The binder covered a broad, mostly helical surface of the myosin essential light chain from the striated adductor muscle of the scallop Argopecten irradians. That surface ran from an acidic stretch near the N-terminus, across hydrophobic patches edged with polar loops, to the C-terminal tail.

Target sequence: PKLSQDEIDDLKDVFELFDFWDGRDGAVDAFKLGDVCRCLGINPRNEDVFAVGGTHKMGEKSLPFEEFLPAYEGLMDCEQGTFADYMEAFKTFDREGQGFISGAELRHVLTALGERLSDEDVDEIIKLTDLQEDLEGNVKYEDFVKKVMAGPYPDK

Starting minibinder, 63 residues: MFDDDDDDDDEEEAEEARKRWRRAAKEAFKEFKENGDEEAFPLFLIYVYALHILFYLAYYAAR

A model of the two together, with the target as the first chain:
């Protein structure tokens, strides 16, 4: 097996979090499969999530843990983003190569793409990551990427 | 051919990152459940979604 028992126990703990949040019974809605996996430290594309059993709507299918586990293992093999990938993406906005992006452009990225954050959520992540805009309204995106990747409890 | 040795370092870092995220998820849920901090897990999810947005950007911008 790809995962140790300790890792499987960790997966089950978080799986039960989503089970508890959704009203329990030992299964999680397959619509939530991507979210559960992302909370477990992998970052699959939505297309890969659908390929392993994720659904587009609540209420279509439930996954007990014994079905969730192989789906998670399958997603571990899929393409994942790296620090370098994120830095390259930000470079497309950084024409001068200075390491900066405007705060407005960062907010647009966070509110318009993927699972989309609200403006209030963006205010919170900026605060939580202690991201500083300079006098021209620009932020150093390397710092943002590092702090997002470290998560809310970086030192444990 | 077989796995590249340089890829082993990347896999180890990814494994450690996964462990950190699992601990963070459990800590956020603990704060919600035990301390009544109804915002702890939503705040954790903001990090999760921000990381997903970064991957979305990286994947489609790098095409």
């Amino acid at each position: 097996p790809k995962l140790s028992q300790d890792e499987i126990d960790d997966l089950k703990d978080v799986f039960e979090l989503f089970d508890f949040w959704d009203g329990r019974d030992g299964a999680v809605d397959a619509f939530k499969l991507g979210d559960v996996c992302r909370c477990l430290g992998i970052n699959p594309r939505n297309e890969d999530v659908f390929a392993v059993g994720g659904t587009h709507k609540m209420g279509e299918k439930s996954l007990p843990f014994e079905e969730f586990l192989p789906a998670y293992e399958g997603l571990m093999d899929c393409e994942q983003g790296t620090f370098a990938d994120y830095m390259e993406a930000f470079k497309t906005f950084d024409r001068e190569g200075q390491g900066f992006i405007s705060g407005a452009e960062l907010r647009h990225v966070l509110t318009a793409l993927g699972e989309r954050l609200s403006d209030e959520d963006v205010d919170e992540i900026i605060k939580l990551t202690d991201l500083q805009e300079d006098l021209e309204g620009n932020v150093k995106y390397e710092d943002f990427v590092k702090k997002v990747m470290a998560g809310p409890y970086p030192d444990k | 051919m077989f796995d590249d040795d340089d890829d082993d370092d990347d896999e180890e870092e990814a494994e450690e990152a996964r462990k950190r995220w699992r601990r963070a998820a459990k800590e956020a849920f603990k704060e919600f459940k035990e301390n009544g901090d109804e915002e702890a897990f939503p705040l954790f999810l903001i990090y999760v979604y921000a990381l997903h947005i970064l991957f979305y950007l990286a994947y489609y911008a790098a095409r």

All structures and binding effects described here were predicted by computation, and none was measured. In the starting model, the binder's first helix paired R22 with target D10, and K26 with target D10 and D13. Its second helix laid Y47, L51, I53, L54 and F55 against the middle and C-terminal parts of the target.

Candidate 1 was R18->Q/K26->H. Should this pair be adopted, the prediction ran, the target would be held more weakly. Binder R18 had rested against target G41 and I42, and binder K26 had formed two salt bridges that a shorter, mostly neutral histidine would be unlikely to replace. The variant could not be placed reliably on the target, so this explanation remained an inference. The starting design was kept.

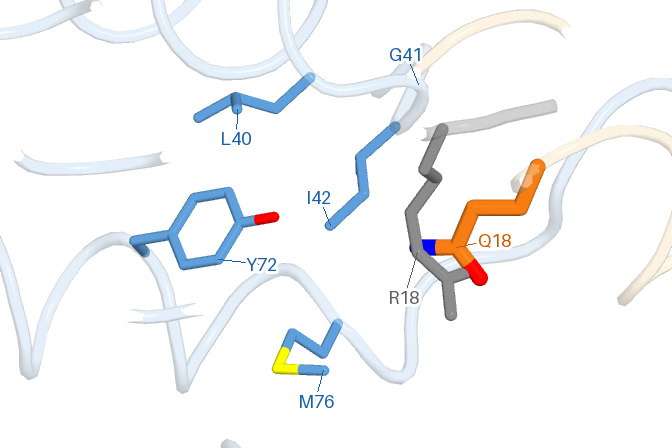
Binder R18->Q, with the old side chain in gray, the new one in orange, and target L40, G41, I42, Y72 and M76 in blue. In every panel, a dashed line is a polar contact in that particular model; some don't hold up in repeat predictions, and the text doesn't count them.

Candidate 2 was D3->S/H52->Y, and its predicted outcome was a gain of affinity. Binder H52 had hydrogen-bonded to target R38 and touched target E115. The tyrosine still lay against target R38, but also reached target L113 and R116 and hydrogen-bonded to target N46. Its longer ring and hydroxyl plausibly spanned this site better. Binder position 3 made no lasting contact in either form, so the tyrosine was the likelier contributor, though it was not tested alone. Both substitutions were carried forward.

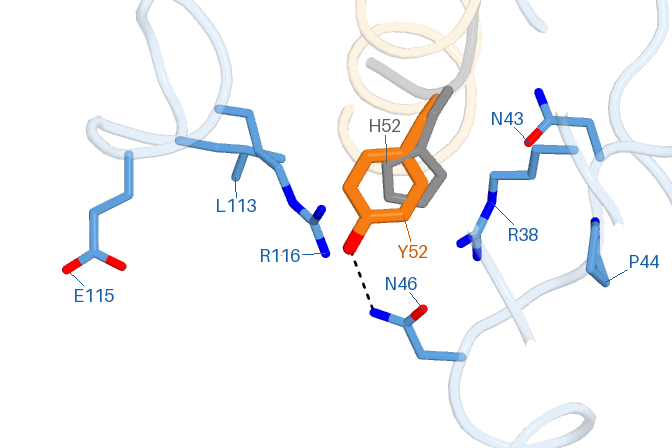
Binder H52->Y among target R38, N46, L113, E115 and R116.

With E27->Y/Y59->E, candidate 3 likely ranked above the best design so far in predicted binding. Binder E27 had touched only target Y153, whereas the tyrosine lay against both Y153 and K156 of the target's tail. At binder position 59, glutamate kept the contact with target R45 and added a salt bridge to it, at the price of sitting near the like charge of target D85. Either the broader aromatic contact or the charge pairing could have helped, and both substitutions were retained.

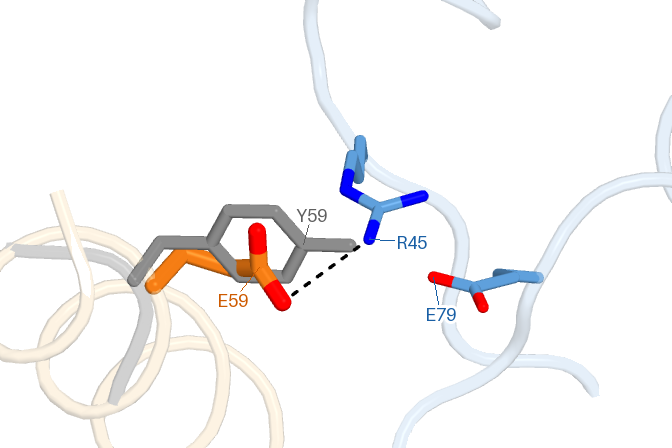
Binder Y59->E beside target R45 and E79.

For candidate 4, the D4->E/F55->H variant, binding was expected to be weaker than that of the best design so far. Binder F55 had nestled among target N43, P44, R45, Q80, G81, D85 and Y86. Histidine hydrogen-bonded to the backbone of target N43 but otherwise touched only target Y86, suggesting that the smaller, more polar ring filled the pocket poorly. Binder position 4 had no persistent contact before or after. The pair was dropped.

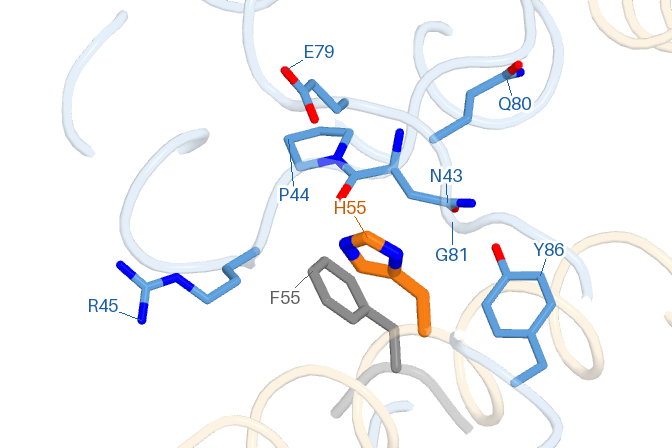
Binder F55->H with target N43, P44, R45, Q80, G81 and Y86.

Candidate 5, the binder with F29->M/Y52->N, was predicted to bind less avidly than the best design so far. Asparagine at binder position 52 kept a hydrogen bond to target N46 and added one to the backbone of target E115, but lost the ring's packing against target R38 and R116. Methionine at binder position 29 stayed on target L17 while trading target F20 for D13 and V14. Losing aromatic surface at either site could have been responsible, and neither substitution was kept.

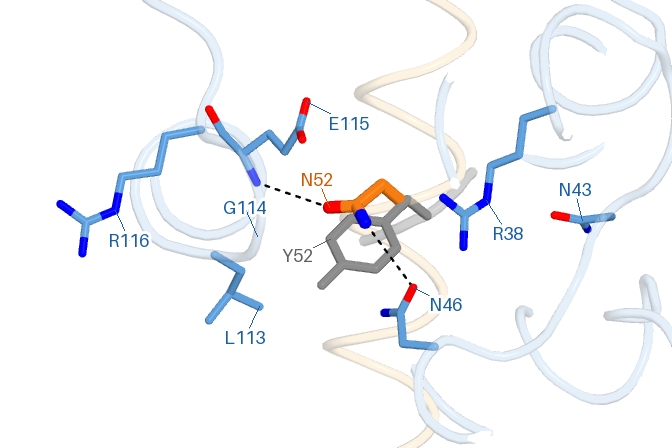
Binder Y52->N near target R38, N46, E115 and R116.

Given I46->L/E59->I in candidate 6, computed binding to the target dropped. Binder I46 had contacted target L117, D121 and I125. The differently branched leucine met target D121 and E124, leaving both hydrophobic partners behind. Isoleucine at binder position 59 only grazed target R45 and could not form the salt bridge. Both losses were plausible causes, and the best design so far was unchanged.

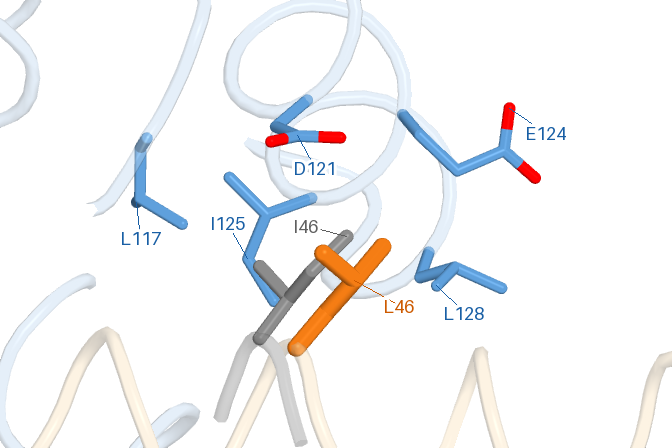
Binder I46->L with target L117, D121, E124, I125 and L128.

Candidate 7 was Y49->L/F55->Y. Were it adopted, the target was predicted to be held about equally tightly. Tyrosine at binder position 55 kept all of the phenylalanine's neighbours except target D85, consistent with a pocket suited to a six-membered aromatic ring. Leucine at binder position 49 stayed against target R116 and L117 and gave up target D35. Most of the packing thus survived, but with no advantage the pair was not carried forward.

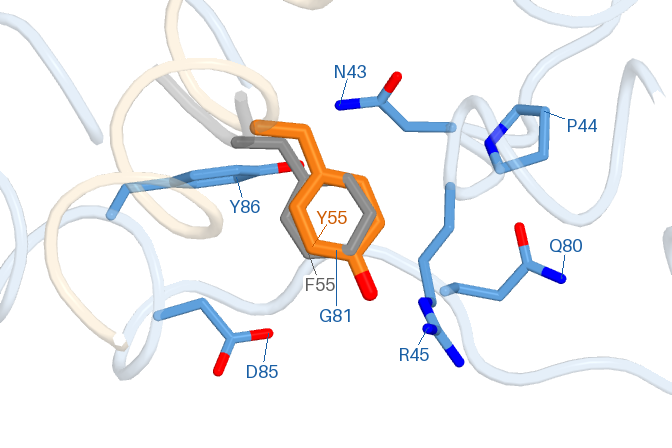
Binder F55->Y among target N43, P44, R45, Q80, G81, D85 and Y86.

Candidate 8 was Y60->E/A62->V, and the prediction was a gain of affinity. Neither binder position held a stable contact with the target before or after, so the contacts did not explain the result. An indirect effect on overall charge or on the end of the helix was possible but unproven. This became the best design so far, with both substitutions retained.

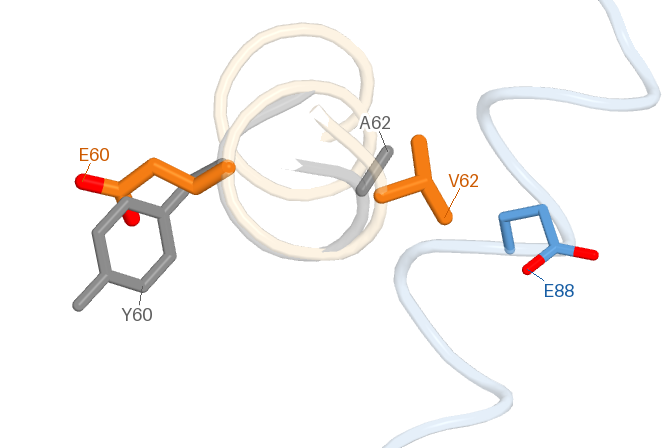
Binder Y60->E/A62->V shown with target E88.

With A14->I/Y27->E, candidate 9 ranked far below the best design so far in modelled binding. Returning binder position 27 to glutamate preserved contact with target Y153 but lost target K156. Binder A14 had had no regular partner, whereas isoleucine met target Q80 and T82. Binder D10 and E13 also came against target T82, and binder R22 lost its packing on target D10, which suggested that the first helix had shifted. The new contacts apparently did not make up for the old, and the pair was discarded.

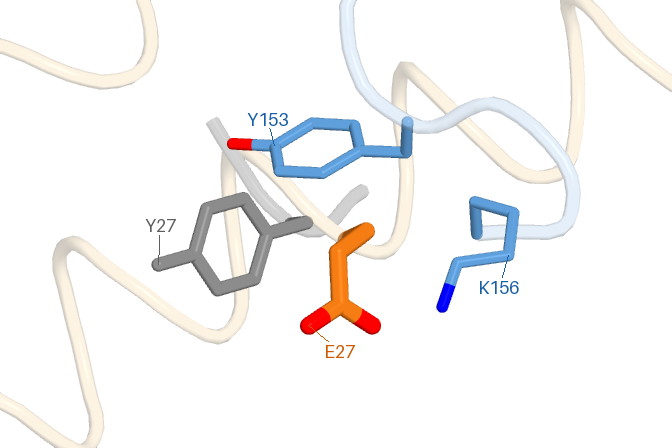
Binder Y27->E beside target Y153 and K156.

For candidate 10, Y47->F/F55->H, the expectation was weaker binding than for the best design so far. Phenylalanine at binder position 47 kept all of the tyrosine's packing, against target I125, L128, T129, V148, G151 and P152. Histidine at binder position 55 hydrogen-bonded to target Y86 and the backbone of target G81, yet lost target P44, R45 and D85. The histidine was therefore the stronger suspect, with hydrogen bonds again seeming a poor exchange for broad packing. Neither substitution was adopted.

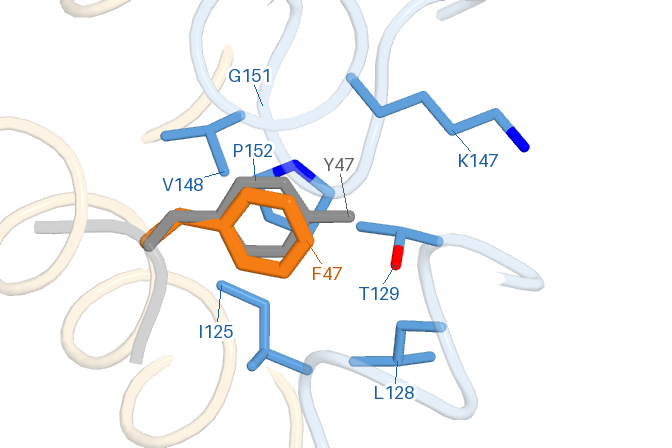
Binder Y47->F with target I125, L128, T129, V148, G151 and P152.

Candidate 11, carrying W21->Y/Y47->F, was expected to bind about as avidly as the best design so far. Binder F47 again reproduced the tyrosine's contacts, suggesting that the hydroxyl mattered little on this largely nonpolar patch. At binder position 21, tyrosine kept target M149 and G151, lost target G41 and P152, and hydrogen-bonded to the target backbone at V148 instead of M149. One aromatic hydrogen-bond donor seemed able to stand in for another. The best design so far stayed in place.

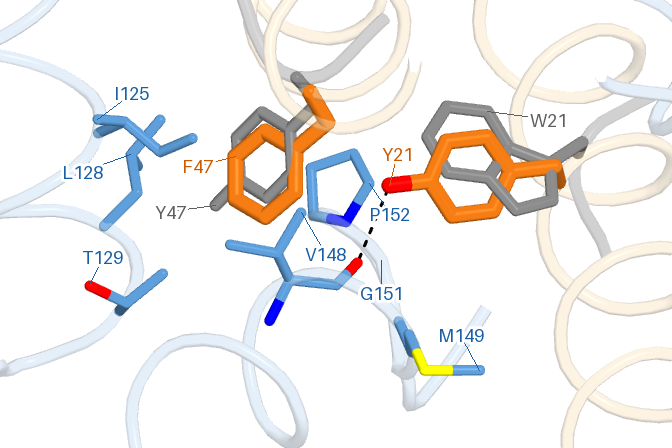
Binder W21->Y/Y47->F near target I125, L128, V148, M149, G151 and P152.

Given R20->I/Y27->E in candidate 12, predicted binding dropped steeply. Binder R20 had hydrogen-bonded to the backbone of target M149, whereas the isoleucine side chain could only lean on that residue. Glutamate at binder position 27 scarcely reached target Y153 and K156. Both candidates that removed binder Y27 had suffered large losses, which pointed to its ring as a grip on the target's tail, although each carried another substitution too. The pair was set aside.

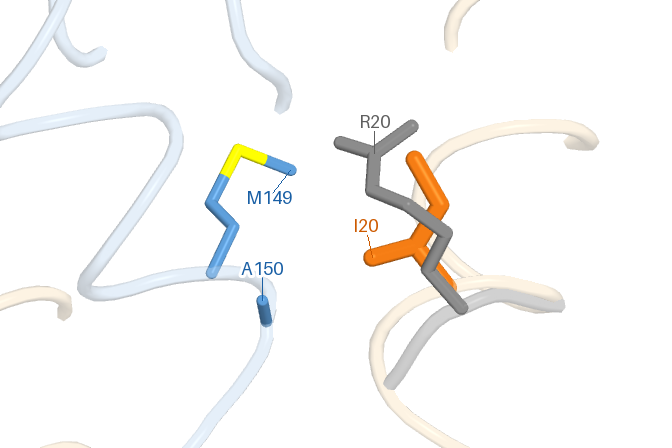
Binder R20->I beside target M149 and A150, with the old binder laid onto the new pose.

Candidate 13 was K26->H/A40->Q. Should it be adopted, the modelling indicated, the target would be held more weakly. Histidine at binder position 26 touched target L17 and gave up the lysine's salt bridges to target D10 and D13. Glutamine at binder position 40 kept the backbone hydrogen bond to target Y153 and added another through its side chain. That addition apparently failed to offset the lost charge pairing, a reading consistent with candidate 1. Neither substitution was kept.

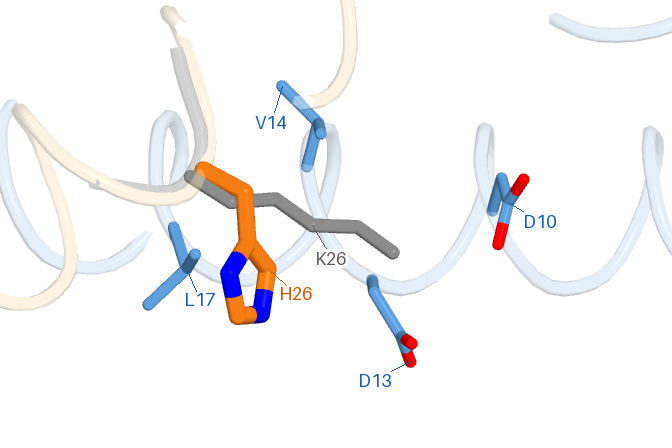
Binder K26->H with target D10, D13, V14 and L17.

Candidate 14 was I46->L/F55->H, and its predicted outcome was a large loss of affinity. Binder H55 hydrogen-bonded to target Y86 and the backbone of target N43 but lost the rest of the pocket. Binder L46 this time kept target L117, D121 and I125 and added target E124, so its own contacts did not explain why the loss was so large. Elsewhere, binder R18 left target I42 and binder R20 lost its bond to target M149, hinting at a wider rearrangement. The pair was not adopted.

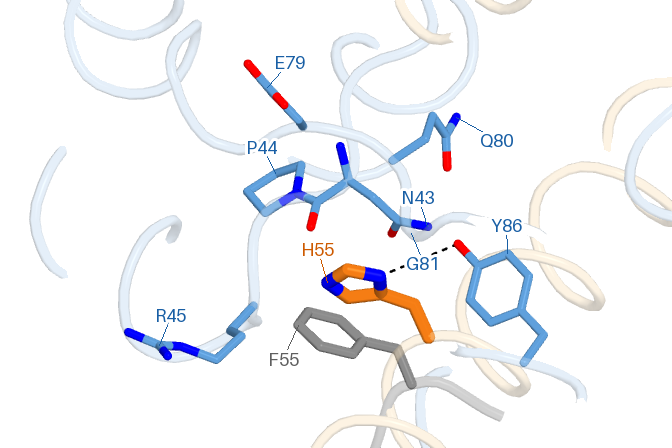
Binder F55->H among target N43, P44, R45, Q80, G81 and Y86.

The best design overall was candidate 8, which carried D3->S/E27->Y/H52->Y/Y59->E/Y60->E/A62->V. It ranked far above the starting design in predicted binding, and its interface was modelled with moderate confidence.

Final sequence: MFSDDDDDDDEEEAEEARKRWRRAAKYAFKEFKENGDEEAFPLFLIYVYALYILFYLAEEAVR

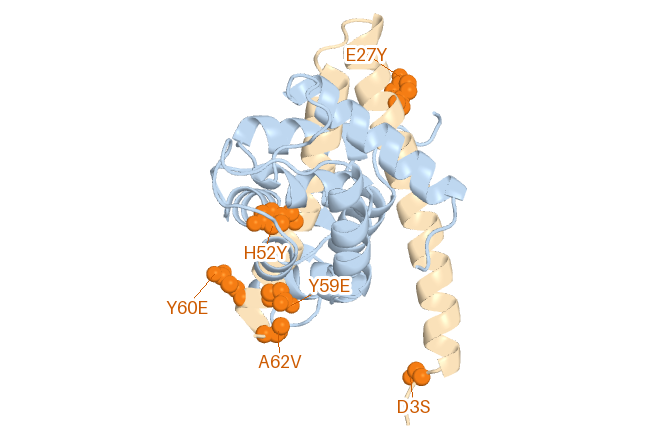
The whole final complex, with the target in pale blue, the binder in pale orange, and side chains that differ from the start as orange spheres.

Because substitutions came in pairs, the preferences at single positions remained inferences. The predictions favored a hydrophobic second helix, with binder I46, Y47, L51, I53 and L54 covering the target's nonpolar patches. They favored phenylalanine or tyrosine at binder position 55, between target N43 and Y86, and tyrosine at binder position 52, spanning target R38, N46 and R116. Around this core they favored binder Y27 against the target's tail, binder K26 opposite target D10 and D13, and binder E59 beside target R45. Binder E60 and V62 were favored together, for no evident structural reason.

Within the binder, Y21, F47 and L49 appeared to be tolerated. The predictions disfavored variants with histidine at 26 or 55, glutamate at 27, leucine at 46 or asparagine at 52. In general, they argued against giving up broad aromatic packing or a salt bridge for an extra hydrogen bond.